Designing a minibinder for a Parabacteroides AraC family transcriptional regulator

Target: MSIRYAKSRLSEEEMERNCEKIQSFLRYSDDYKNPNLCIWDISRATGITPAAISQSLNRFLKQNFFDVVNSRRLEEVKRILLSDNTSSFTIESVASDCGFRSRSTFYTAFNKLEGTSPAKWLKVALKTNKANKQIPPGG

Starting design: SEEKERTIALLEQLAENLELAHPELRKVKTGKAGNVALSAALHKKYIAEARALAKELGVDVSDLDENDLESIQLMWEKIVNMIDELRQ

Here is the predicted structure of the unmutated complex.
């Protein structure tokens, strides 16, 4: 038999819980760095069927599976690019280390989620980050 | 409502053909069979049946690339979510 299409209707509370489990898995493991990560890997780790994963992400986050995984990958890319130790790395090498298979896939995902190019984003983010370091915490 | 249930049944068939074309989604009947690559002929058959069902349903499958597993999964997600919306 094929994977079930949620014949029993998922409650809103169950879908919200599913999204929390999926995002927790992506936050607390390095599996997002695997460019071959697929919906079945998350299904095995969370106990949620692939159909329920997709339905929960669509209903609560308005995202498909790849949007959610790429969001986590981009979070890590951005963290690394804002660190003080980037002089030996290109944006493309950081993206590859975070699970993006190609430059094209990375730039498409970055623009979809941030609305601008990685280089332009980084220039602004570094300027903002420098200004925030000159302001005391809490203020 | 009878037309709605027929539409859901056709969408379920469409999703099932995409599952059978995708090694990770196909895992079901025997764990080993789900993990083994299909023959080229079987793969083409499942994709062709999915495209025929999409045409009958009026579902846009222009983005479906049968040689790209991510493309197949994206289309499958679209169909699964159409079923979910119809059952709301």
């Amino acid at each position: 038999m094929s994977i079930r299409y949620a014949k029993s209707r998922l409650s809103e509370e169950e879908m919200e819980r599913n999204c929390e489990k999926i995002q927790s898995f992506l936050r607390y493991s390095d599996d997002y760095k695997n460019p071959n990560l697929c919906i079945w890997d998350i299904s095995r780790a969370t106990g949620i069927t692939p159909a329920a994963i997709s339905q929960s992400l669509n209903r609560f986050l308005k995202q498909n599976f790849f949007d959610v995984v790429n969001s986590r990958r981009l979070e890590e890319v951005k963290r690394i690019l804002l660190s003080d130790n980037t002089s030996s790395f290109t944006i493309e090498s950081v993206a590859s280390d975070c699970g993006f298979r190609s430059r094209s896939t990375f730039y498409t995902a970055f623009n979809k989620l941030e609305g601008t190019s990685p280089a332009k984003w980084l220039k602004v983010a570094l300027k903002t980050n420098k200004a925030n370091k000159q302001i005391p915490p809490g203020g | 409502s009878e037309e709605k249930e027929r539409t859901i049944a056709l969408l379920e068939q469409l999703a099932e053909n995409l599952e059978l074309a995708h090694p990770e989604l196909r895992k079901v009947k025997t764990g080993k069979a789900g993990n083994v690559a299909l023959s080229a002929a079987l793969h083409k058959k499942y994709i062709a049946e999915a495209r025929a069902l999409a045409k009958e349903l009026g579902v846009d499958v222009s983005d479906l690339d049968e040689n790209d597993l991510e493309s197949i999964q994206l289309m499958w997600e679209k169909i699964v979510n159409m079923i979910d919306e119809l059952r709301q």

Every structure and outcome here is a computed prediction, and none comes from an experiment.

What does Lys27→Arg + Asn81→Ile do to the binder? Lys27 rests on target Trp40, while Asn81 hydrogen-bonds to target Ser54 and touches Asn58. Prediction: the variant is far inferior by the score. Ile81 touches the same neighbours but cannot hydrogen-bond, and Arg27 sits near the target's like-charged Arg44. Either could be costly.

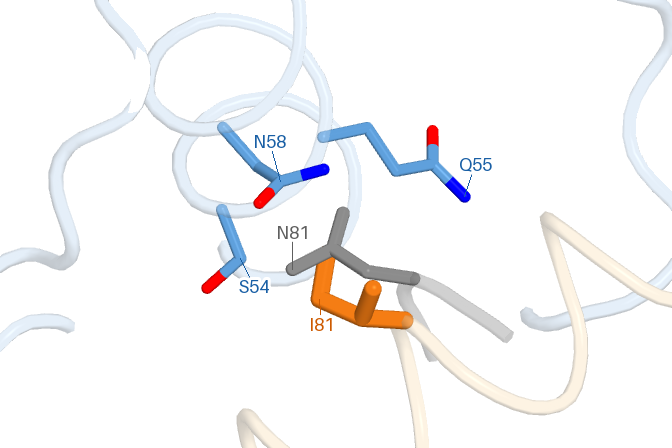
Asn81→Ile by target Ser54, Gln55 and Asn58, with the old side chain gray, the new orange and the target blue. The close-ups each come from a single predicted structure, whose polar contacts are dashed; some don't hold up in repeat predictions, and the text doesn't count them.

Back on the starting design, how does Lys27→Arg + Glu70→Asp + Glu77→Lys fare? Lys27 touches target Trp40, Glu70 touches target Phe66, and Glu77 hydrogen-bonds to target Ser54 and the Phe65 backbone. Prediction: affinity is expected to fall sharply. No reliable pose emerges. Lysine cannot accept hydrogen bonds as glutamate does, making position 77 a suspect.

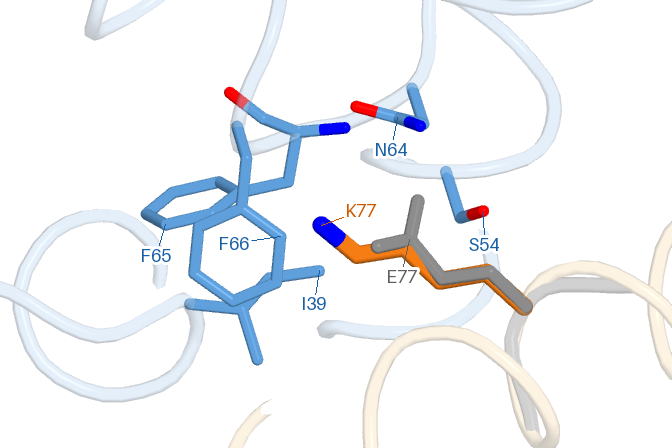
Glu77→Lys overlaid on the earlier pose, by target Ser54 and Phe65.

What about Val28→Ala + Asn81→Ser + Ile83→Gln? Only Asn81 has steady target contacts, with Ser54 and Asn58. Prediction: by the score, this is far inferior. Its placement is uncertain. Serine may be too short, or removing hydrophobic bulk may unsettle the binder's helices.

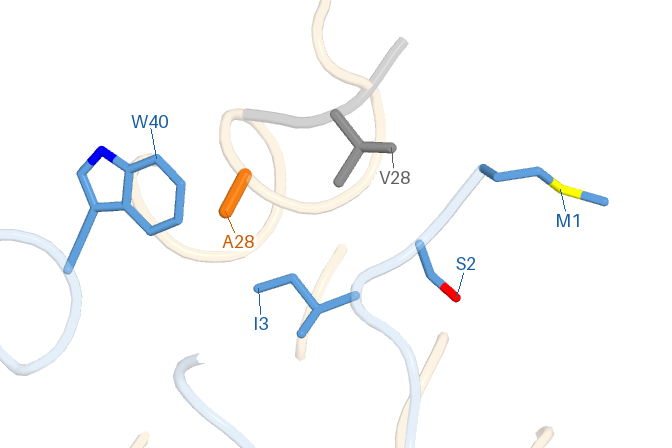
Val28→Ala overlaid on the earlier pose, by target Ile3 and Trp40.

Where does Val61→Thr + Arg87→Gln take us? Val61 lies in a loop without target contacts, while Arg87 hydrogen-bonds to the backbone of target Tyr5. Prediction: the pair is superior by the score and becomes the current lead. Gln87 bonds through its backbone to target Arg9, and binder Ile83 now meets target Tyr5. Shedding a positive charge may suit this basic stretch, though neither substitution is tested alone.

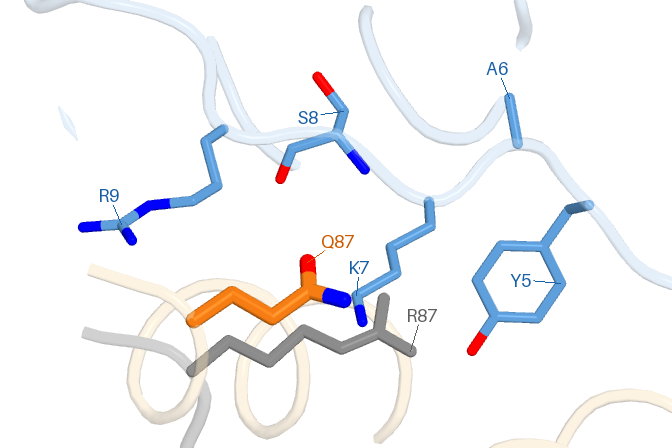
Arg87→Gln by target Tyr5 through Arg9.

How does the current lead respond to Thr7→Ile + Arg51→Lys + Glu77→Met? Only Glu77 engages the target, bonding to Ser54 and the Phe65 backbone. Prediction: a large reduction in affinity is expected. Met77 nestles among target Ile39, Asn64, Phe65 and Phe66, but this packing apparently cannot replace the hydrogen bonds.

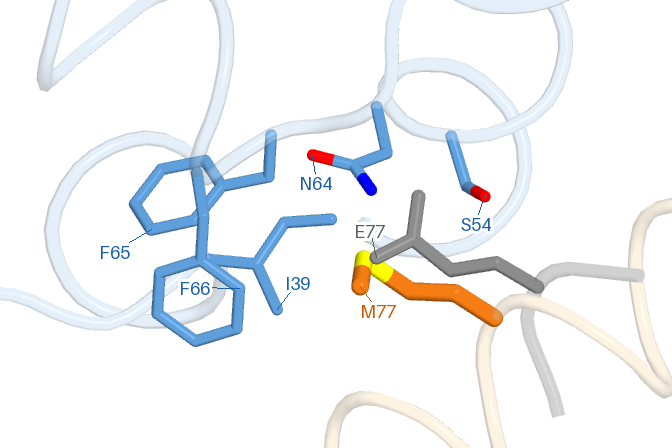
Glu77→Met by target Ile39, Ser54 and Phe65.

And Ala33→Ser + Glu77→Met? Ala33 is a loop residue with no target contact, and Glu77 holds the same bonds. Prediction: this too is far inferior by the score. Met77 touches target Ile39, Ser54 and Phe65 without bonding. The same drop with different companions points to the loss of glutamate.

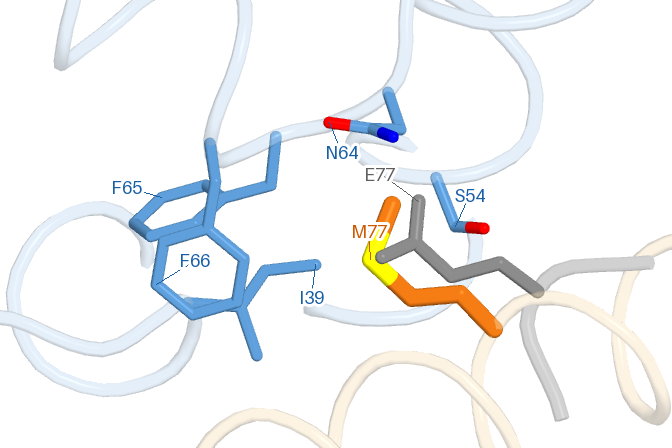
Glu77→Met by target Ser54, Phe65 and Phe66.

What follows from Glu70→Leu + Gln88→Asp? Glu70 leans on target Phe66, and the terminal Gln88 on target Arg59. Prediction: the change is expected to reduce affinity greatly. No dependable pose is found. Leucine beside a ring and aspartate beside arginine both look reasonable, so the contacts leave this unexplained.

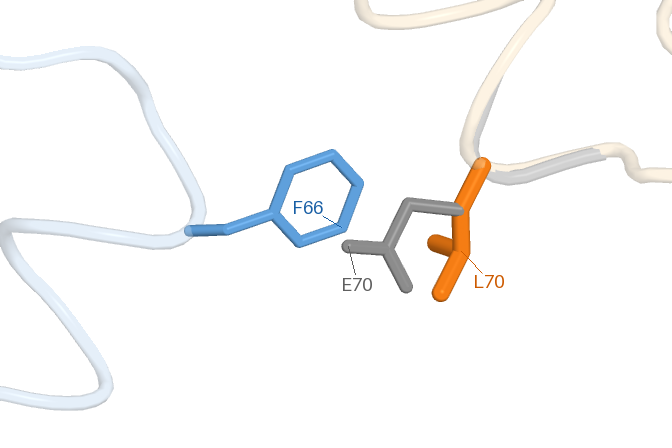
Glu70→Leu overlaid on the earlier pose, by target Phe66.

Consider Glu24→Tyr + Gln73→Tyr, where Glu24 touches target Cys38 and Gln73 touches target Phe66. What happens? Prediction: the variant proves far inferior by the score. Its position on the target is unresolved, perhaps because one or both rings crowd the interface.

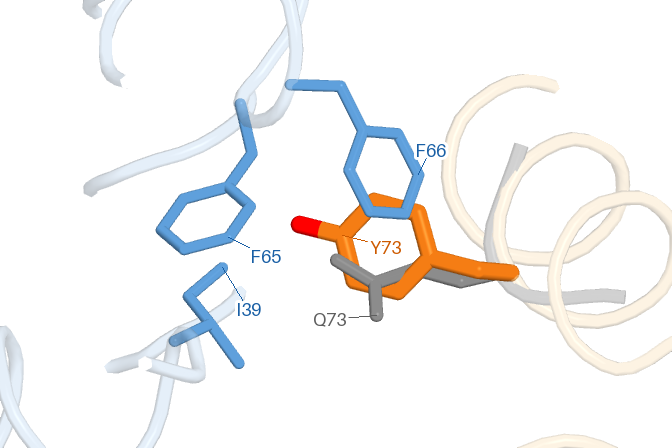
Gln73→Tyr by target Ile39, Phe65 and Phe66.

What comes of Lys29→Met + Asn81→Phe + Gln87→Arg? Lys29 has no steady partner, Asn81 bonds to target Ser54, and Gln87's backbone bonds to target Arg9. Prediction: affinity is expected to decline. The binder shifts, Phe81 finds no lasting contact, and Arg87 touches target Ser2. Binder Glu77 loses its bond to the target's Phe65 backbone, a plausible cost.

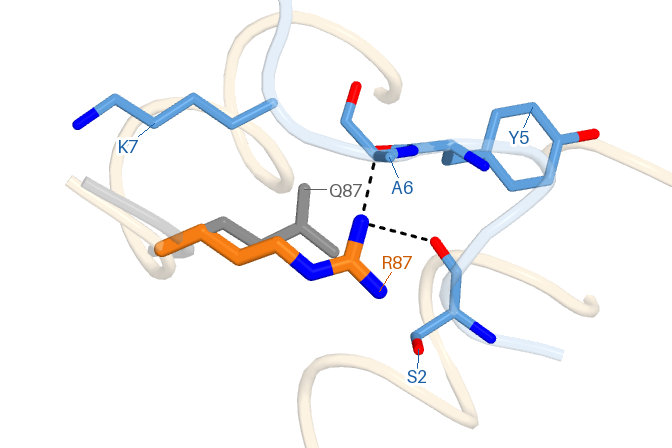
Gln87→Arg by target Ser2 and Tyr5, with the old binder overlaid on the new pose.

How about Leu74→Asp + Ile83→Trp + Asp84→Glu? On the target, Leu74 covers Asn64 and Phe66, Ile83 touches Tyr5, and Asp84 forms a salt bridge with Arg59. Prediction: a steep loss of affinity is expected. The complex cannot be modelled with confidence. Placing a charge against Phe66 may hurt, as may the larger side chains.

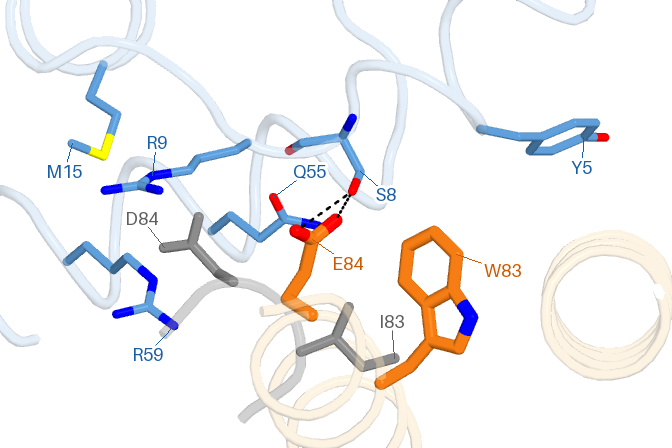
Asp84→Glu and Ile83→Trp by target Tyr5, Arg9 and Arg59.

What is the effect of Lys29→Glu + Asn81→Met? Lys29 makes no steady contact, while Asn81 engages target Ser54 and Asn58. Prediction: the result is inferior by the score. Glu29 gains a salt bridge to target Arg4, and Met81 lies along target Gln55, Asn58 and Arg59. These gains may not offset the lost Ser54 bond and binder Trp76's lost contact with target Ala51.

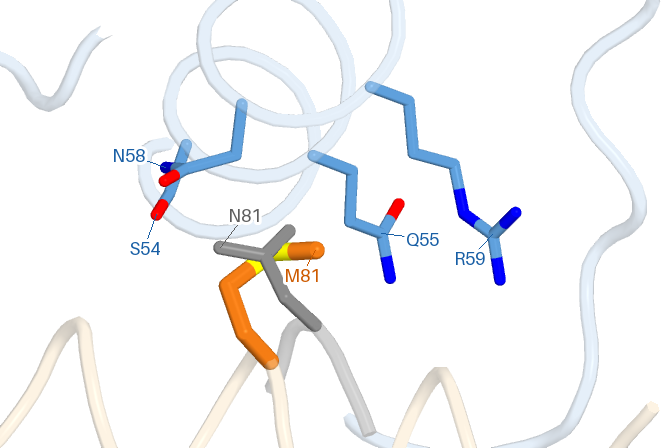
Asn81→Met by target Ser54, Asn58 and Arg59.

At the binder's tail, what does Gln87→Lys + Gln88→Tyr do? Gln87's backbone bonds to target Arg9, and Gln88 touches target Arg59. Prediction: the pair is expected to reduce affinity. Lys87 has no steady partner, while Tyr88 engages target Lys7, Ser8 and Arg9. The pose shifts and binder Val80 loses target Tyr5 and Gln55, so the tail may gain at the helix's expense.

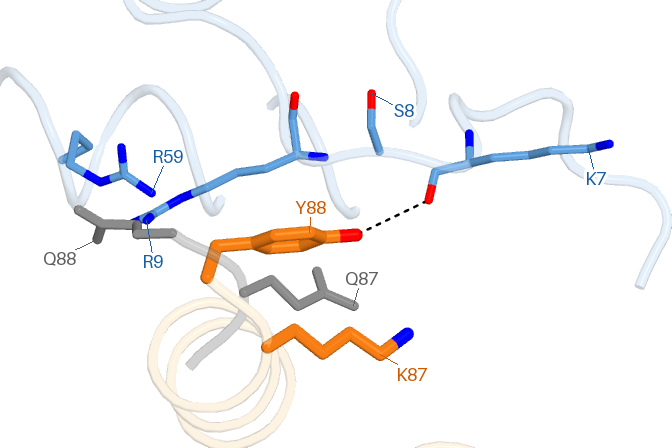
Gln88→Tyr and Gln87→Lys by target Lys7, Arg9 and Arg59.

What happens with Pro23→Met + Val28→Ile + Lys32→Glu? Only Val28 touches the target, at Pro50. Prediction: this trio is expected to enhance affinity, and becomes the current lead. None of the new side chains makes steady contact, but the pose shifts, bringing binder Glu19 to target Trp40 and binder His22 to target Cys38. Removing a proline may regularize the first helix, although the credit cannot be divided.

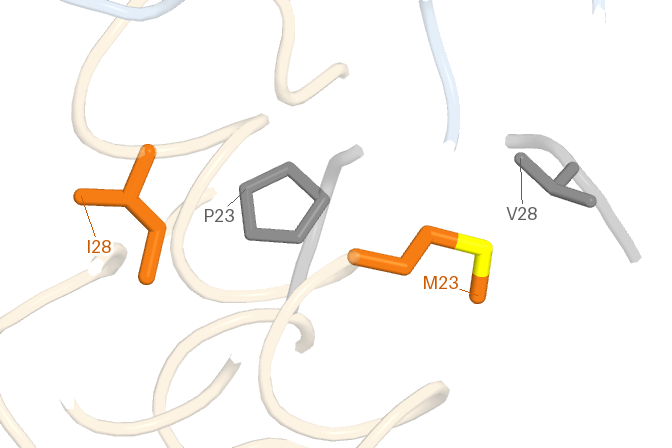
Val28→Ile and Pro23→Met, with the old binder overlaid on the new pose and no target residue close enough to draw.

How does Leu74→Ile + Asn81→Arg compare? In the current lead, Leu74 touches target Phe66 and Asn81 has no steady contact. Prediction: the two designs are about level by the score, so the current lead stays. Ile74 keeps the hydrophobic contact, and Arg81 just grazes target Asn58. In this pose, position 81 seemingly has little to lose.

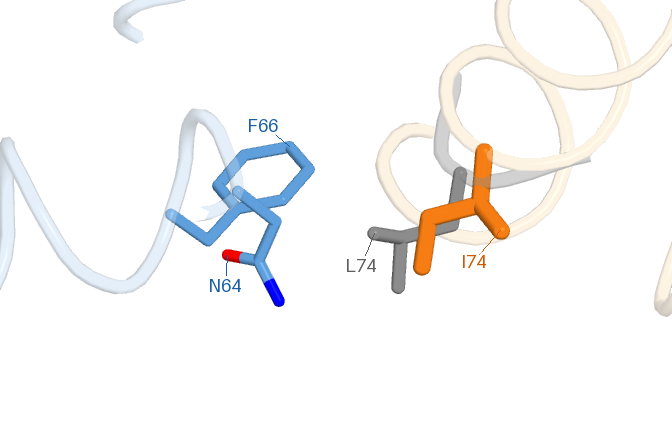
Leu74→Ile by target Asn64 and Phe66.

What would Leu69→Lys + Glu70→His + Glu77→Arg bring? Leu69 brushes target Asn36, Glu70 touches target Phe66, and Glu77 bonds to target Ser54. Prediction: much lower affinity is expected. No trustworthy pose results, consistent with a need for a hydrogen-bond acceptor at 77, though the other substitutions may contribute.

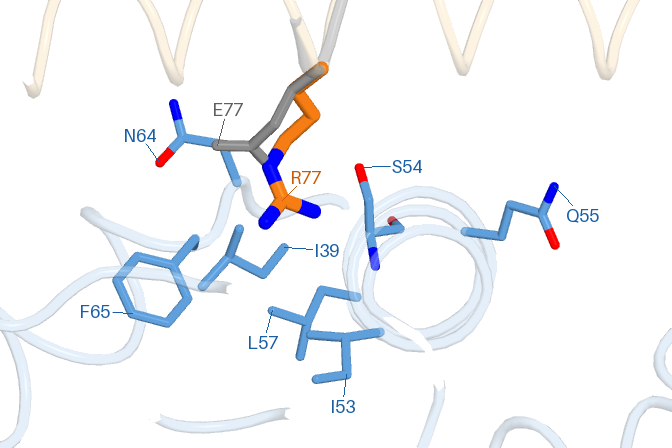
Glu77→Arg overlaid on the earlier pose, by target Ser54 and Phe65.

What of His22→Lys + Val80→Leu + Asn81→Ile? His22 lies against target Cys38 and Trp40, Val80 against target Tyr5 and Ala51, and Asn81 has no steady partner. Prediction: by the score, the variant is far inferior. Its docking is uncertain. Losing the ring at 22 or overfilling the space at 80 could be responsible.

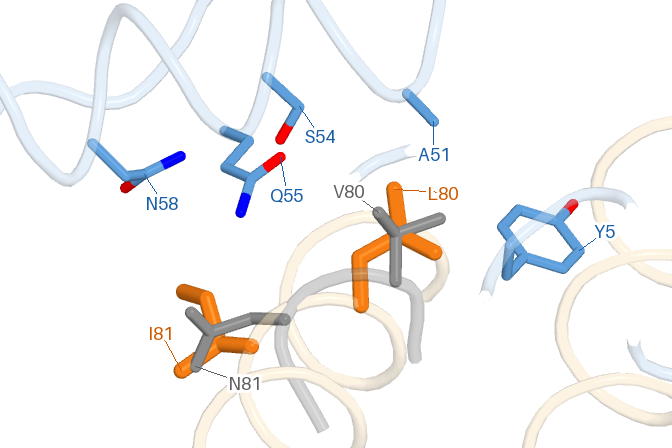
Val80→Leu and Asn81→Ile by target Tyr5, Ala51 and Ser54.

How does His22→Tyr + Gln87→Arg turn out? His22 touches target Cys38 and Trp40, and Gln87 now rests on target Lys7. Prediction: the design is superior by the score and takes over as the current lead. Tyr22 keeps both contacts with a larger ring, and binder Met23 joins it on Trp40. Arg87 hydrogen-bonds to the backbone of target Ala6 and Lys7. Arginine here accompanied a loss earlier, so its value probably depends on the pose and the other substitutions.

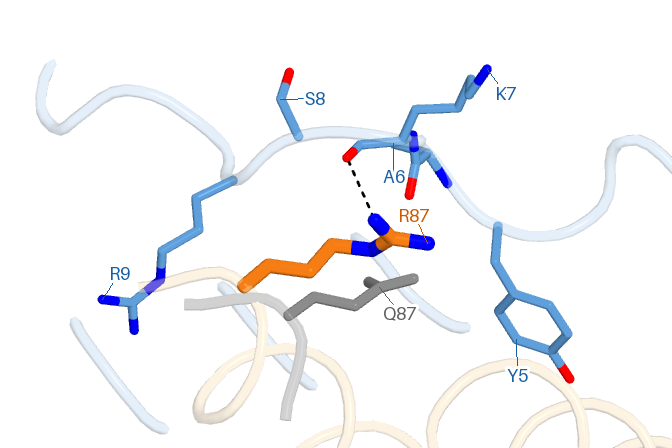
Gln87→Arg by target Ala6, Lys7 and Ser8.

What does Arg26→Lys + Gln73→Asn + Glu77→Lys yield? Arg26 pairs with target Asp41, Gln73 bonds to the target's Ile39 backbone, and Glu77 to target Ser54 and the Phe65 backbone. Prediction: affinity is expected to drop substantially. No convincing pose remains. Charge reversal at 77 is again suspect, and the shorter Asn73 may not reach its partner.

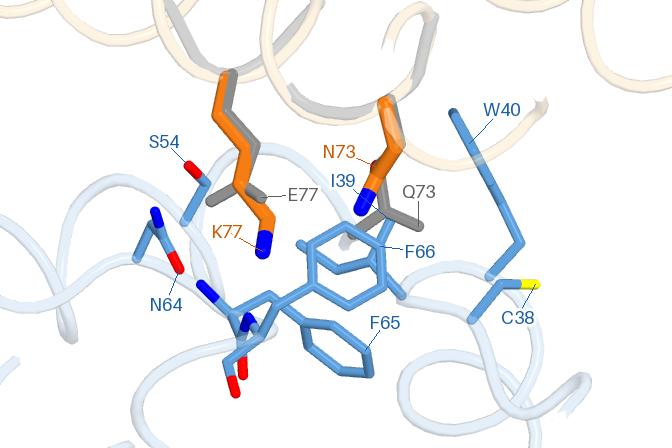
Glu77→Lys and Gln73→Asn overlaid on the earlier pose, by target Ile39, Ser54 and Phe65.

The best design is therefore the one produced by His22→Tyr + Gln87→Arg. It is far superior to the start by the score and has a confidently predicted interface. It carries His22→Tyr + Pro23→Met + Val28→Ile + Lys32→Glu + Val61→Thr, with Arg87 restored.

Final design: SEEKERTIALLEQLAENLELAYMELRKIKTGEAGNVALSAALHKKYIAEARALAKELGVDTSDLDENDLESIQLMWEKIVNMIDELRQ

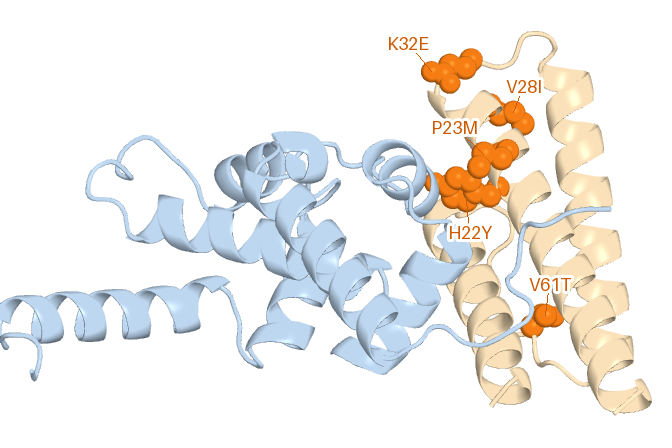
The final complex, with the target pale blue, the binder pale orange and side chains that differ from the start as orange spheres.

What does this target want from a binder? The predictions most consistently favor glutamate at 77, bonding to target Ser54 and the Phe65 backbone. Around it on the third helix, they favor Gln73 reaching the target's Ile39 backbone, leucine or isoleucine at 74 against target Phe66, and compact Val80 against target Ala51. Trp76, never varied, covers target Ile39, Trp40, Pro50 and Ala51. On the first helix, they favor a ring at 22 and methionine at 23 against target Trp40, with Arg26 meeting target Asp41. Toward the tail, they favor a polar residue at 81, Asp84 between target Arg9 and Arg59, and a hydrogen-bonding residue at 87 suited to the pose.

The predictions argue against methionine or a positive charge at 77 and hydrophobic side chains at 81. More tentatively, they discourage replacing Glu70, adding bulk at 73 or 80, and placing a charge at 74. Since every trial combines substitutions, each single-position preference remains an inference.